# Substitutions in a nanobody directed at a DUF503 protein

The target is a DUF503 domain-containing protein from Syntrophomonadaceae.

Target sequence: MEVIIMYILYGSANIYLPYSSSLKDKRKIIQSIIARIRKRFNISIAEVEFNDLRQRGKLGFAAVAASYGEAELFLTSIKEVLDLHLDDIEITDFDYKILS

Starting nanobody sequence: QVQLQESGGGLVQAGGSLRLSCAASGNTSNIWYMGWYRQAPGKEREFVAGIVSSRYTAYADSVKGRFTISRDNAKNTVYLQMNSLKPEDTAVYYCAVLKEDDGYGPTNPKYWGQGTQVTVSS

Structure prediction before any mutation:
Amino acid sequence: MEVIIMYILYGSANIYLPYSSSLKDKRKIIQSIIARIRKRFNISIAEVEFNDLRQRGKLGFAAVAASYGEAELFLTSIKEVLDLHLDDIEITDFDYKILS
Amino acid sequence: QVQLQESGGGLVQAGGSLRLSCAASGNTSNIWYMGWYRQAPGKEREFVAGIVSSRYTAYADSVKGRFTISRDNAKNTVYLQMNSLKPEDTAVYYCAVLKEDDGYGPTNPKYWGQGTQVTVSS
């Protein structure tokens, strides 16, 4: 039996982009969000749904942490980056699970 | 290069309060995370609380409801208000920060302070 203390965070954020007028506009905003999150920590994140809609996107994410509190820091960092884009987006749903 | 200086530690009776401060100086551009960690004798360093920007916080389960982290972004200073202290909170408390593009995360921060002792007597 291997003794491993780790936590797995995964989840998604649904995003509405009311001022996006094209798929190019949306993709620019989505890629800016993803790039900013990746500058902060090593996380799996991508647009996973609504790829063909100009005003909607869904970001899926996953990360590994050593404690529950540290897993929550991934969530808070994602929320903060989304908040930096509130002039361009609305967060319509945010779901996650932390497994151990 | 970032330098961190903790202050505010000391001896307090159980049920009491302390407020820790940590000021970051040097190259402080793009600091996105500041956090508090602690290490009790014979134990590994553990996460206590963290703050992203001045708003988003996370806490270890053992301190939720008792400790509050806050941050003054203009001063690059993070605070830890510790209320209802217990003997189990006795440890050296360390401040840590993360900058963008360093490749580190809250699990293993890059920049650390020297620590401040907190001792809670029963």

All structures are modelled, and every effect on binding comes from a computed interface score rather than an experiment.

## 1. E100W

Glu100, in the nanobody's CDR3, forms salt bridges with target Arg36 and Arg40 and lies against Lys39. With E100W, the variant scores far below its parent, the starting design. No reliable pose emerges, plausibly because a bulky, neutral indole cannot pair with the arginines as a carboxylate does.

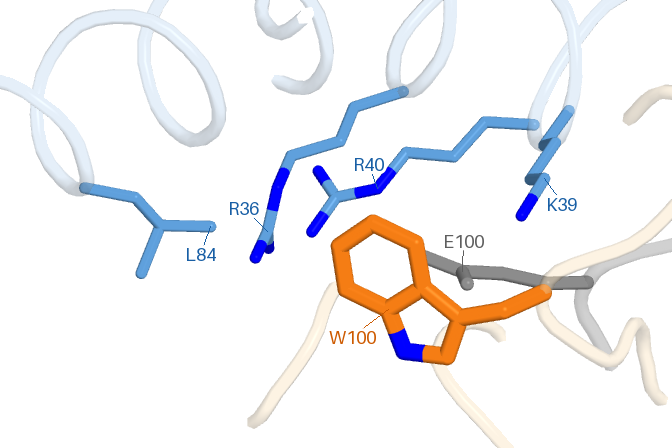
E100W beside target Arg36, Lys39 and Arg40, with the old side chain gray, the new one orange and target residues blue. Dashes in these pictures mark polar contacts in a single prediction; the discussion ignores those that don't recur across predictions.

## 2. S53N, E100L, Y104M, P106S

In the parent, Ser53 meets target Glu80, Glu100 the basic patch and Pro106 target Leu73, while Tyr104 grazes target Arg40 and Phe41. The variant is expected to be a much weaker binder, and its placement is uncertain. Losing the acid at position 100 is a likely contributor.

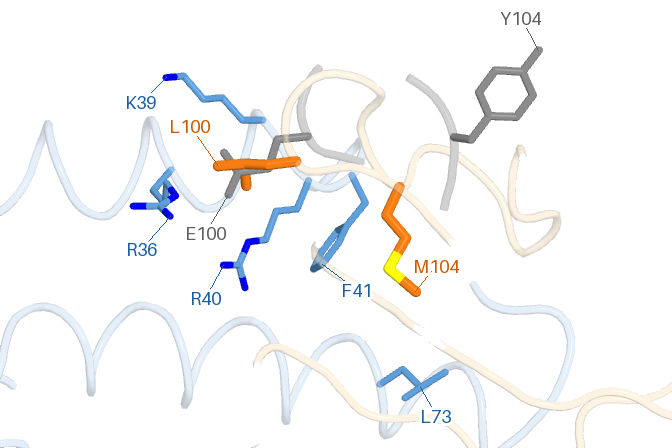
E100L and Y104M overlaid on the parent's pose, near target Arg36, Lys39, Arg40 and Phe41.

## 3. W32Y, E100D, P106F, T107S

Trp32 in CDR1 rests on target Arg40 and Phe41. In CDR3, Glu100, Pro106 and Thr107 meet the target's basic patch, Leu73 and Glu70, respectively. The variant scores about level with the parent and is not adopted.

Tyr32 hydrogen-bonds to the backbone of target Arg40, Phe106 reaches target Phe41, Leu73 and Phe74, and the Ser107 backbone bonds to target Glu70. The shorter Asp100 bridges only to Arg40, and Asp101 loses its backbone bond to target Lys39. These gains and losses may cancel.

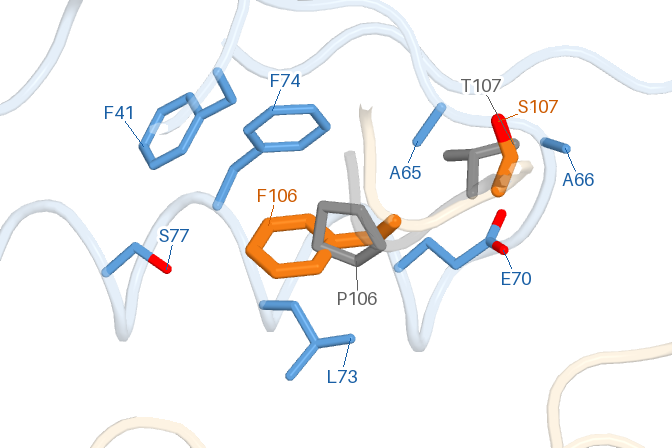
P106F and T107S with target Phe41, Glu70, Leu73 and Phe74.

## 4. E100S

E100S puts a small hydroxyl side chain in place of the glutamate that pairs with target Arg36 and Arg40. By the score, the variant is far inferior, and it lacks a dependable pose. Since small and large neutral replacements both fare badly, charge probably matters more than size.

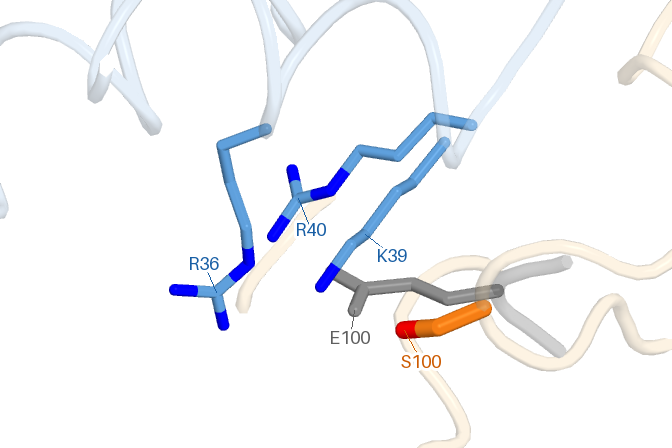
E100S overlaid on the parent's pose, beside target Arg36, Lys39 and Arg40.

## 5. G50N, Y56W, Y59R, Y104K

Tyr56 in CDR2 lies along target Thr76, Lys79, Glu80 and Asp83, hydrogen-bonding to the last. Gly50, Tyr59 and Tyr104 only brush the target. This combination scores far below the parent and cannot be placed reliably. Tryptophan lacks the tyrosine hydroxyl, but its effect is not separable from the others.

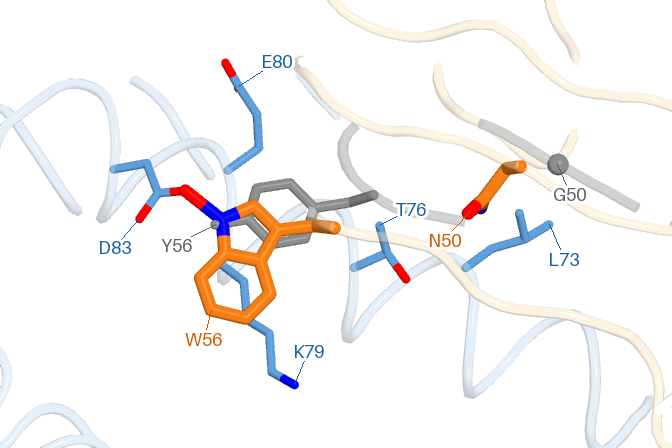
Y56W and G50N with target Leu73, Thr76, Lys79, Glu80 and Asp83.

## 6. G105V

Gly105 in CDR3 makes marginal contact with target Phe41. G105V leaves predicted binding essentially unchanged, and the parent is retained. Valine does settle against the phenylalanine ring, but this added hydrophobic contact brings no evident benefit.

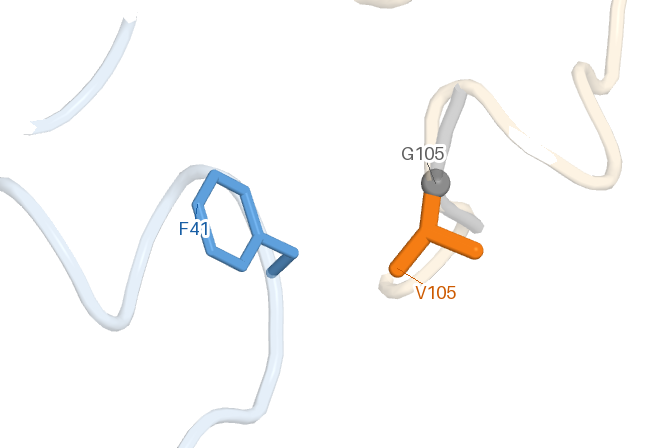
G105V beside target Phe41.

## 7. V52R, Y56L, D101S, Y104K

Val52 touches target Ser77 and Glu80, Tyr56 follows the same helix, Asp101 shares a backbone hydrogen bond with target Lys39, and Tyr104 is peripheral. A much weaker binder is expected, with no well-defined pose. Arginine may crowd the helix, and leucine cannot hydrogen-bond to target Asp83 as tyrosine does.

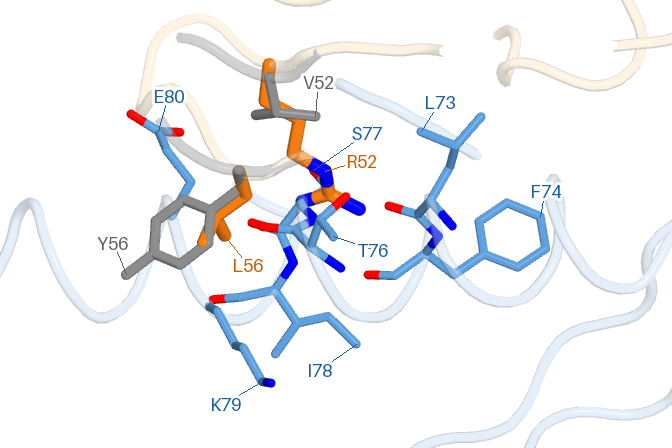
V52R and Y56L overlaid on the parent's pose, near target Thr76, Ser77, Lys79 and Glu80.

## 8. Y56F, A58D, D101L, Y104W

Tyr56 bonds to target Asp83, Ala58 sits against target Glu72 and Leu73, Asp101 meets target Lys39, and Tyr104 skims the surface. The variant is far inferior by the score, and its geometry is unresolved. Repulsion between the new Asp58 and target Glu72 is one possible cause, and the missing Tyr56 hydroxyl another.

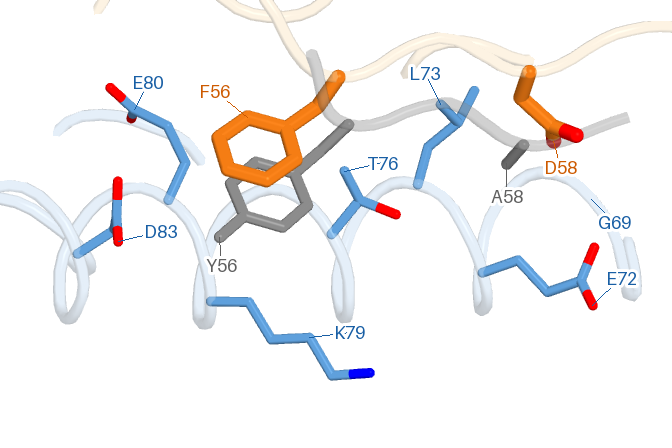
Y56F and A58D with target Glu72, Leu73, Thr76 and Asp83.

## 9. V52I, Y56F, E100Q, P106Y

Val52, Tyr56 and Pro106 contact the target helix between Leu73 and Asp83, while Glu100 engages the basic patch. The variant scores below the parent, without a trustworthy pose. Although Y56F and E100Q roughly preserve shape, they remove a hydroxyl and a charge, either of which could matter.

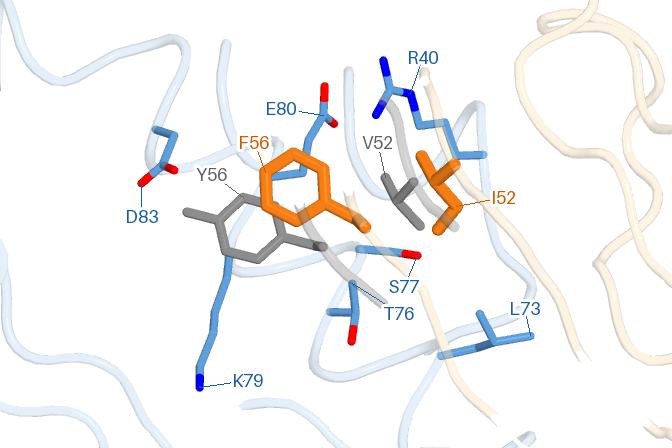
Y56F and V52I with target Thr76, Ser77, Glu80 and Asp83.

## 10. Y33L

Tyr33 in CDR1 leans on target Leu73. The Y33L variant is expected to be a stronger binder and becomes the parent. Leu33 keeps that contact, binder Asp61 gains target Tyr68, and Pro106 gains target Phe74, although Thr107 stops packing against target Glu70. The smaller side chain may let neighbouring surfaces seat better.

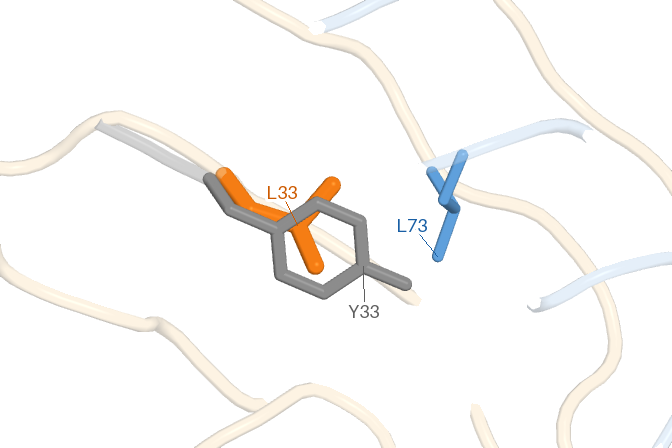
Y33L against target Leu73.

## 11. D101W

Asp101 lies against target Lys39, and their backbones are hydrogen-bonded. D101W proves inferior by the score. Tryptophan preserves both interactions, but contacts with the target lapse elsewhere: Asp61 with Tyr68, Glu100 packing with Arg36, and a Thr107 hydrogen bond with Glu70. The cost may therefore lie in a shifted fit.

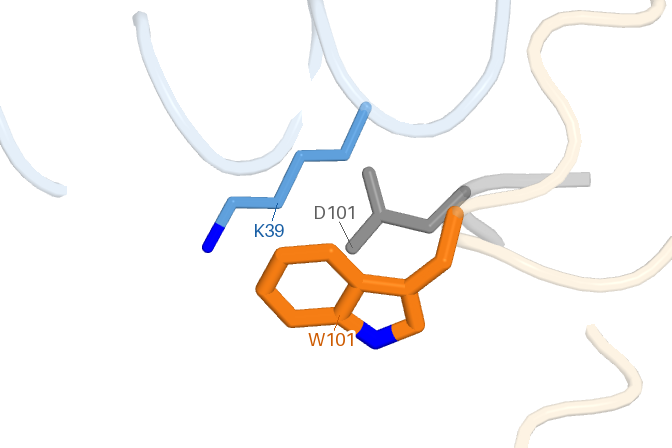
D101W beside target Lys39.

## 12. W32K, L33Y, Y56F, Y59A

Trp32 contacts target Arg40, Phe41 and Ser77, and Leu33 contacts target Leu73. Tyr56 and the Tyr59 backbone hydrogen-bond to target Asp83 and Glu72, respectively. The variant scores far below the parent and has no credible pose. Besides reversing the favourable Y33L, it puts a lysine where target Arg40 could repel it.

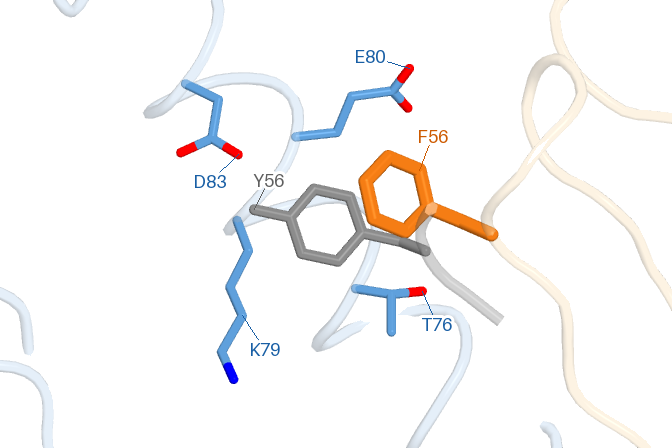
Y56F with target Thr76, Lys79, Glu80 and Asp83.

## 13. L33A, D101W, D102E, P109L

Leu33 touches target Leu73 and Asp101 touches target Lys39, whereas Asp102 and Pro109 make no persistent contact. The variant is far superior by the score, and all four substitutions pass into the new parent.

Of the new residues, only Trp101 steadily touches the target, keeping the Lys39 interactions. Trp32 gains target Leu73 and a hydrogen bond to the Arg40 backbone, and framework Tyr37 bonds to target Glu70, while Asp61 and Pro106 lose contacts. Shrinking residue 33 further may make room for Trp32, but no substitution can be credited individually, and D101W alone was unfavourable.

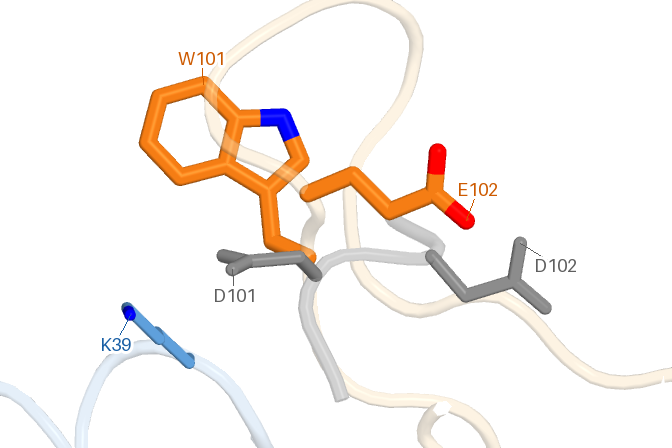
D101W and D102E with target Lys39.

## 14. I51T, V52F, L98Q, N108Y

Val52 rests on target Ser77 and Glu80. Ile51 and Leu98 graze target Leu73, and Asn108 grazes target Arg40, Phe41 and Asn42. This variant is expected to be a much weaker binder, and its pose is indeterminate. Phenylalanine may be too bulky at position 52, or the polar replacements may disturb the nanobody's own packing.

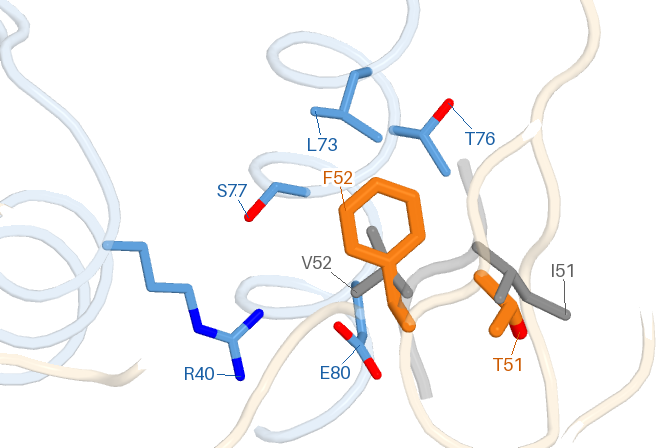
V52F and I51T with target Leu73, Thr76, Ser77 and Glu80.

## 15. W32F

Trp32 now spans target Arg40, Phe41, Leu73, Phe74 and Ser77 and bonds to the Arg40 backbone. W32F scores far below the parent. Phe32 retains only packing with Arg40 and Phe74. Binder Val52 gains target Thr76, but framework Tyr37 and Phe47 both lose target Glu70. The smaller ring, which lacks a hydrogen-bond donor, apparently cannot sustain the parent's fit.

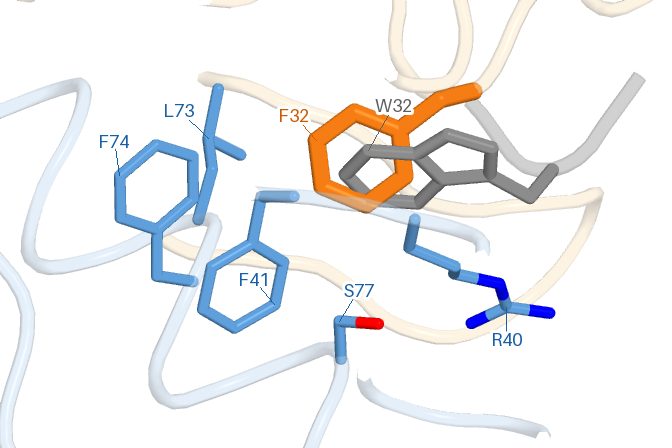
W32F among target Arg40, Phe41, Leu73, Phe74 and Ser77.

## 16. V52I

Val52 in CDR2 contacts target Ser77 and Glu80. With V52I, the variant scores above the parent and replaces it. Isoleucine also reaches target Leu73 and Thr76, suggesting that one extra carbon fills space along the helix. Trp32 loses its bond to the target Arg40 backbone, which thus appears dispensable. In variant 9, the accompanying substitutions or the different parent may have hidden this benefit.

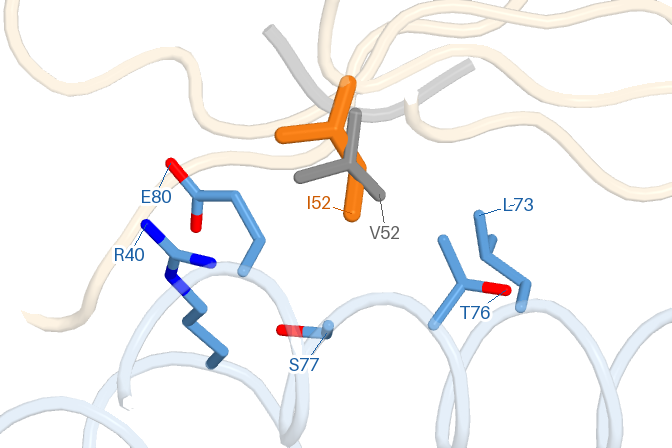
V52I against target Leu73, Thr76, Ser77 and Glu80.

## 17. I52V, E100S, P106Y, N108F

Ile52 lies along the target helix, Glu100 bridges to target Arg36 and Arg40, Asn108 hydrogen-bonds to target Asn42, and Pro106 has no stable partner. The variant is expected to be a weaker binder.

Val52 gives up target Leu73 and Thr76, Ser100 touches only target Lys39, and Tyr106 scarcely reaches target Asn42. Phe108 gains target Phe41, Glu70 and Phe74, and Trp32 recovers its hydrogen bond, but these seemingly cannot offset the lost salt bridges and packing.

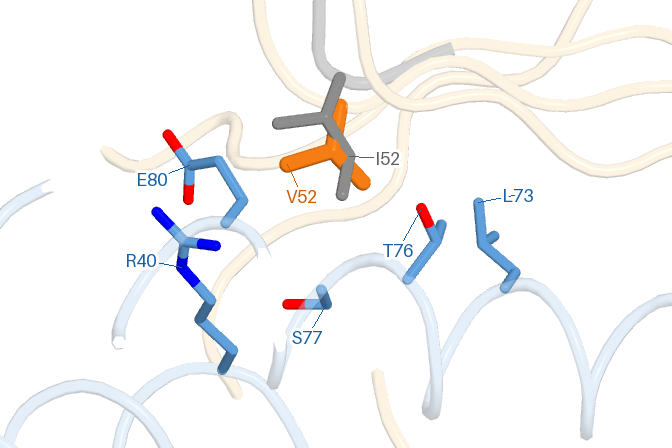
I52V with target Leu73, Thr76, Ser77 and Glu80.

## 18. T57S

Thr57 in CDR2 lightly touches target Thr76. T57S is about equivalent by the score and is not carried forward. Serine makes the same glancing contact, so the threonine methyl group probably contributes little.

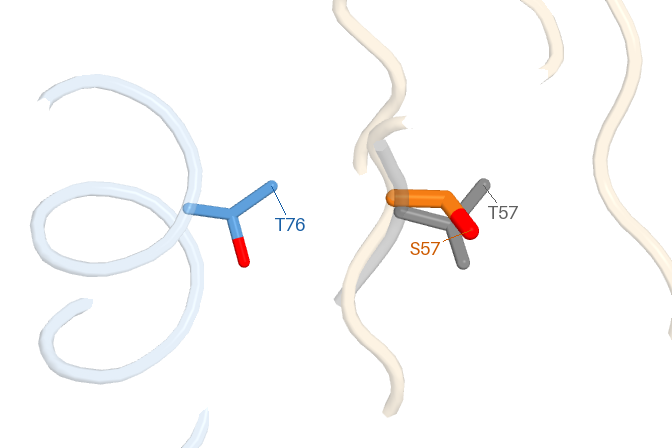
T57S beside target Thr76.

## What the predictions favour

The best design is variant 16, which carries Y33A, V52I, D101W, D102E and P109L. Its interface is confidently modelled, and it is expected to be a much stronger binder than the starting nanobody.

Final sequence: QVQLQESGGGLVQAGGSLRLSCAASGNTSNIWAMGWYRQAPGKEREFVAGIISSRYTAYADSVKGRFTISRDNAKNTVYLQMNSLKPEDTAVYYCAVLKEWEGYGPTNLKYWGQGTQVTVSS

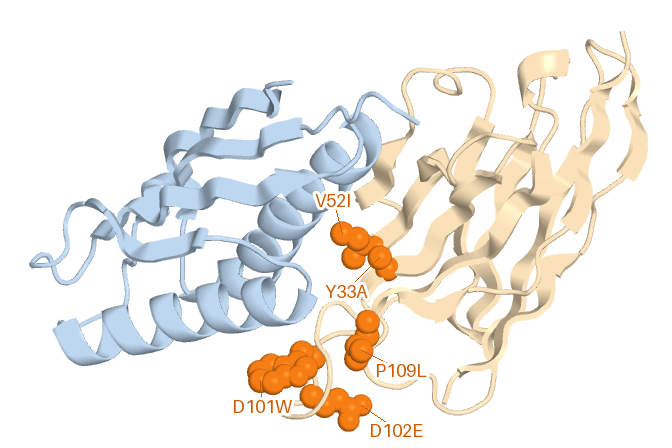
The final complex, with the target pale blue, the binder pale orange and side chains that differ from the start as orange spheres.

The predictions favour a hydrophobic centre around target Leu73, flanked by complementary charges. Single substitutions support tryptophan at binder position 32, spanning target Arg40, Phe41 and Leu73, isoleucine at 52 along the helix, and glutamate at 100 facing target Arg36 and Arg40. Position 33 does better with something smaller than tyrosine, although Ala33, Trp101, Glu102 and Leu109 are supported only as a group.

The modelled contacts also argue for keeping Tyr56 against target Asp83, Phe47 and a small Ala58 against target Leu73, and the backbone bond from position 101 to target Lys39. Polar partners complete the interface: Lys64 for target Glu72, Tyr37 and Lys110 for target Glu70, and Asn108 for target Asn42.

The predictions disfavour a neutral residue at position 100 and phenylalanine at 32. Replacing Tyr56, placing arginine or phenylalanine at 52, or adding an acid at 58 also accompanies poorer scores, though only combined substitutions test these.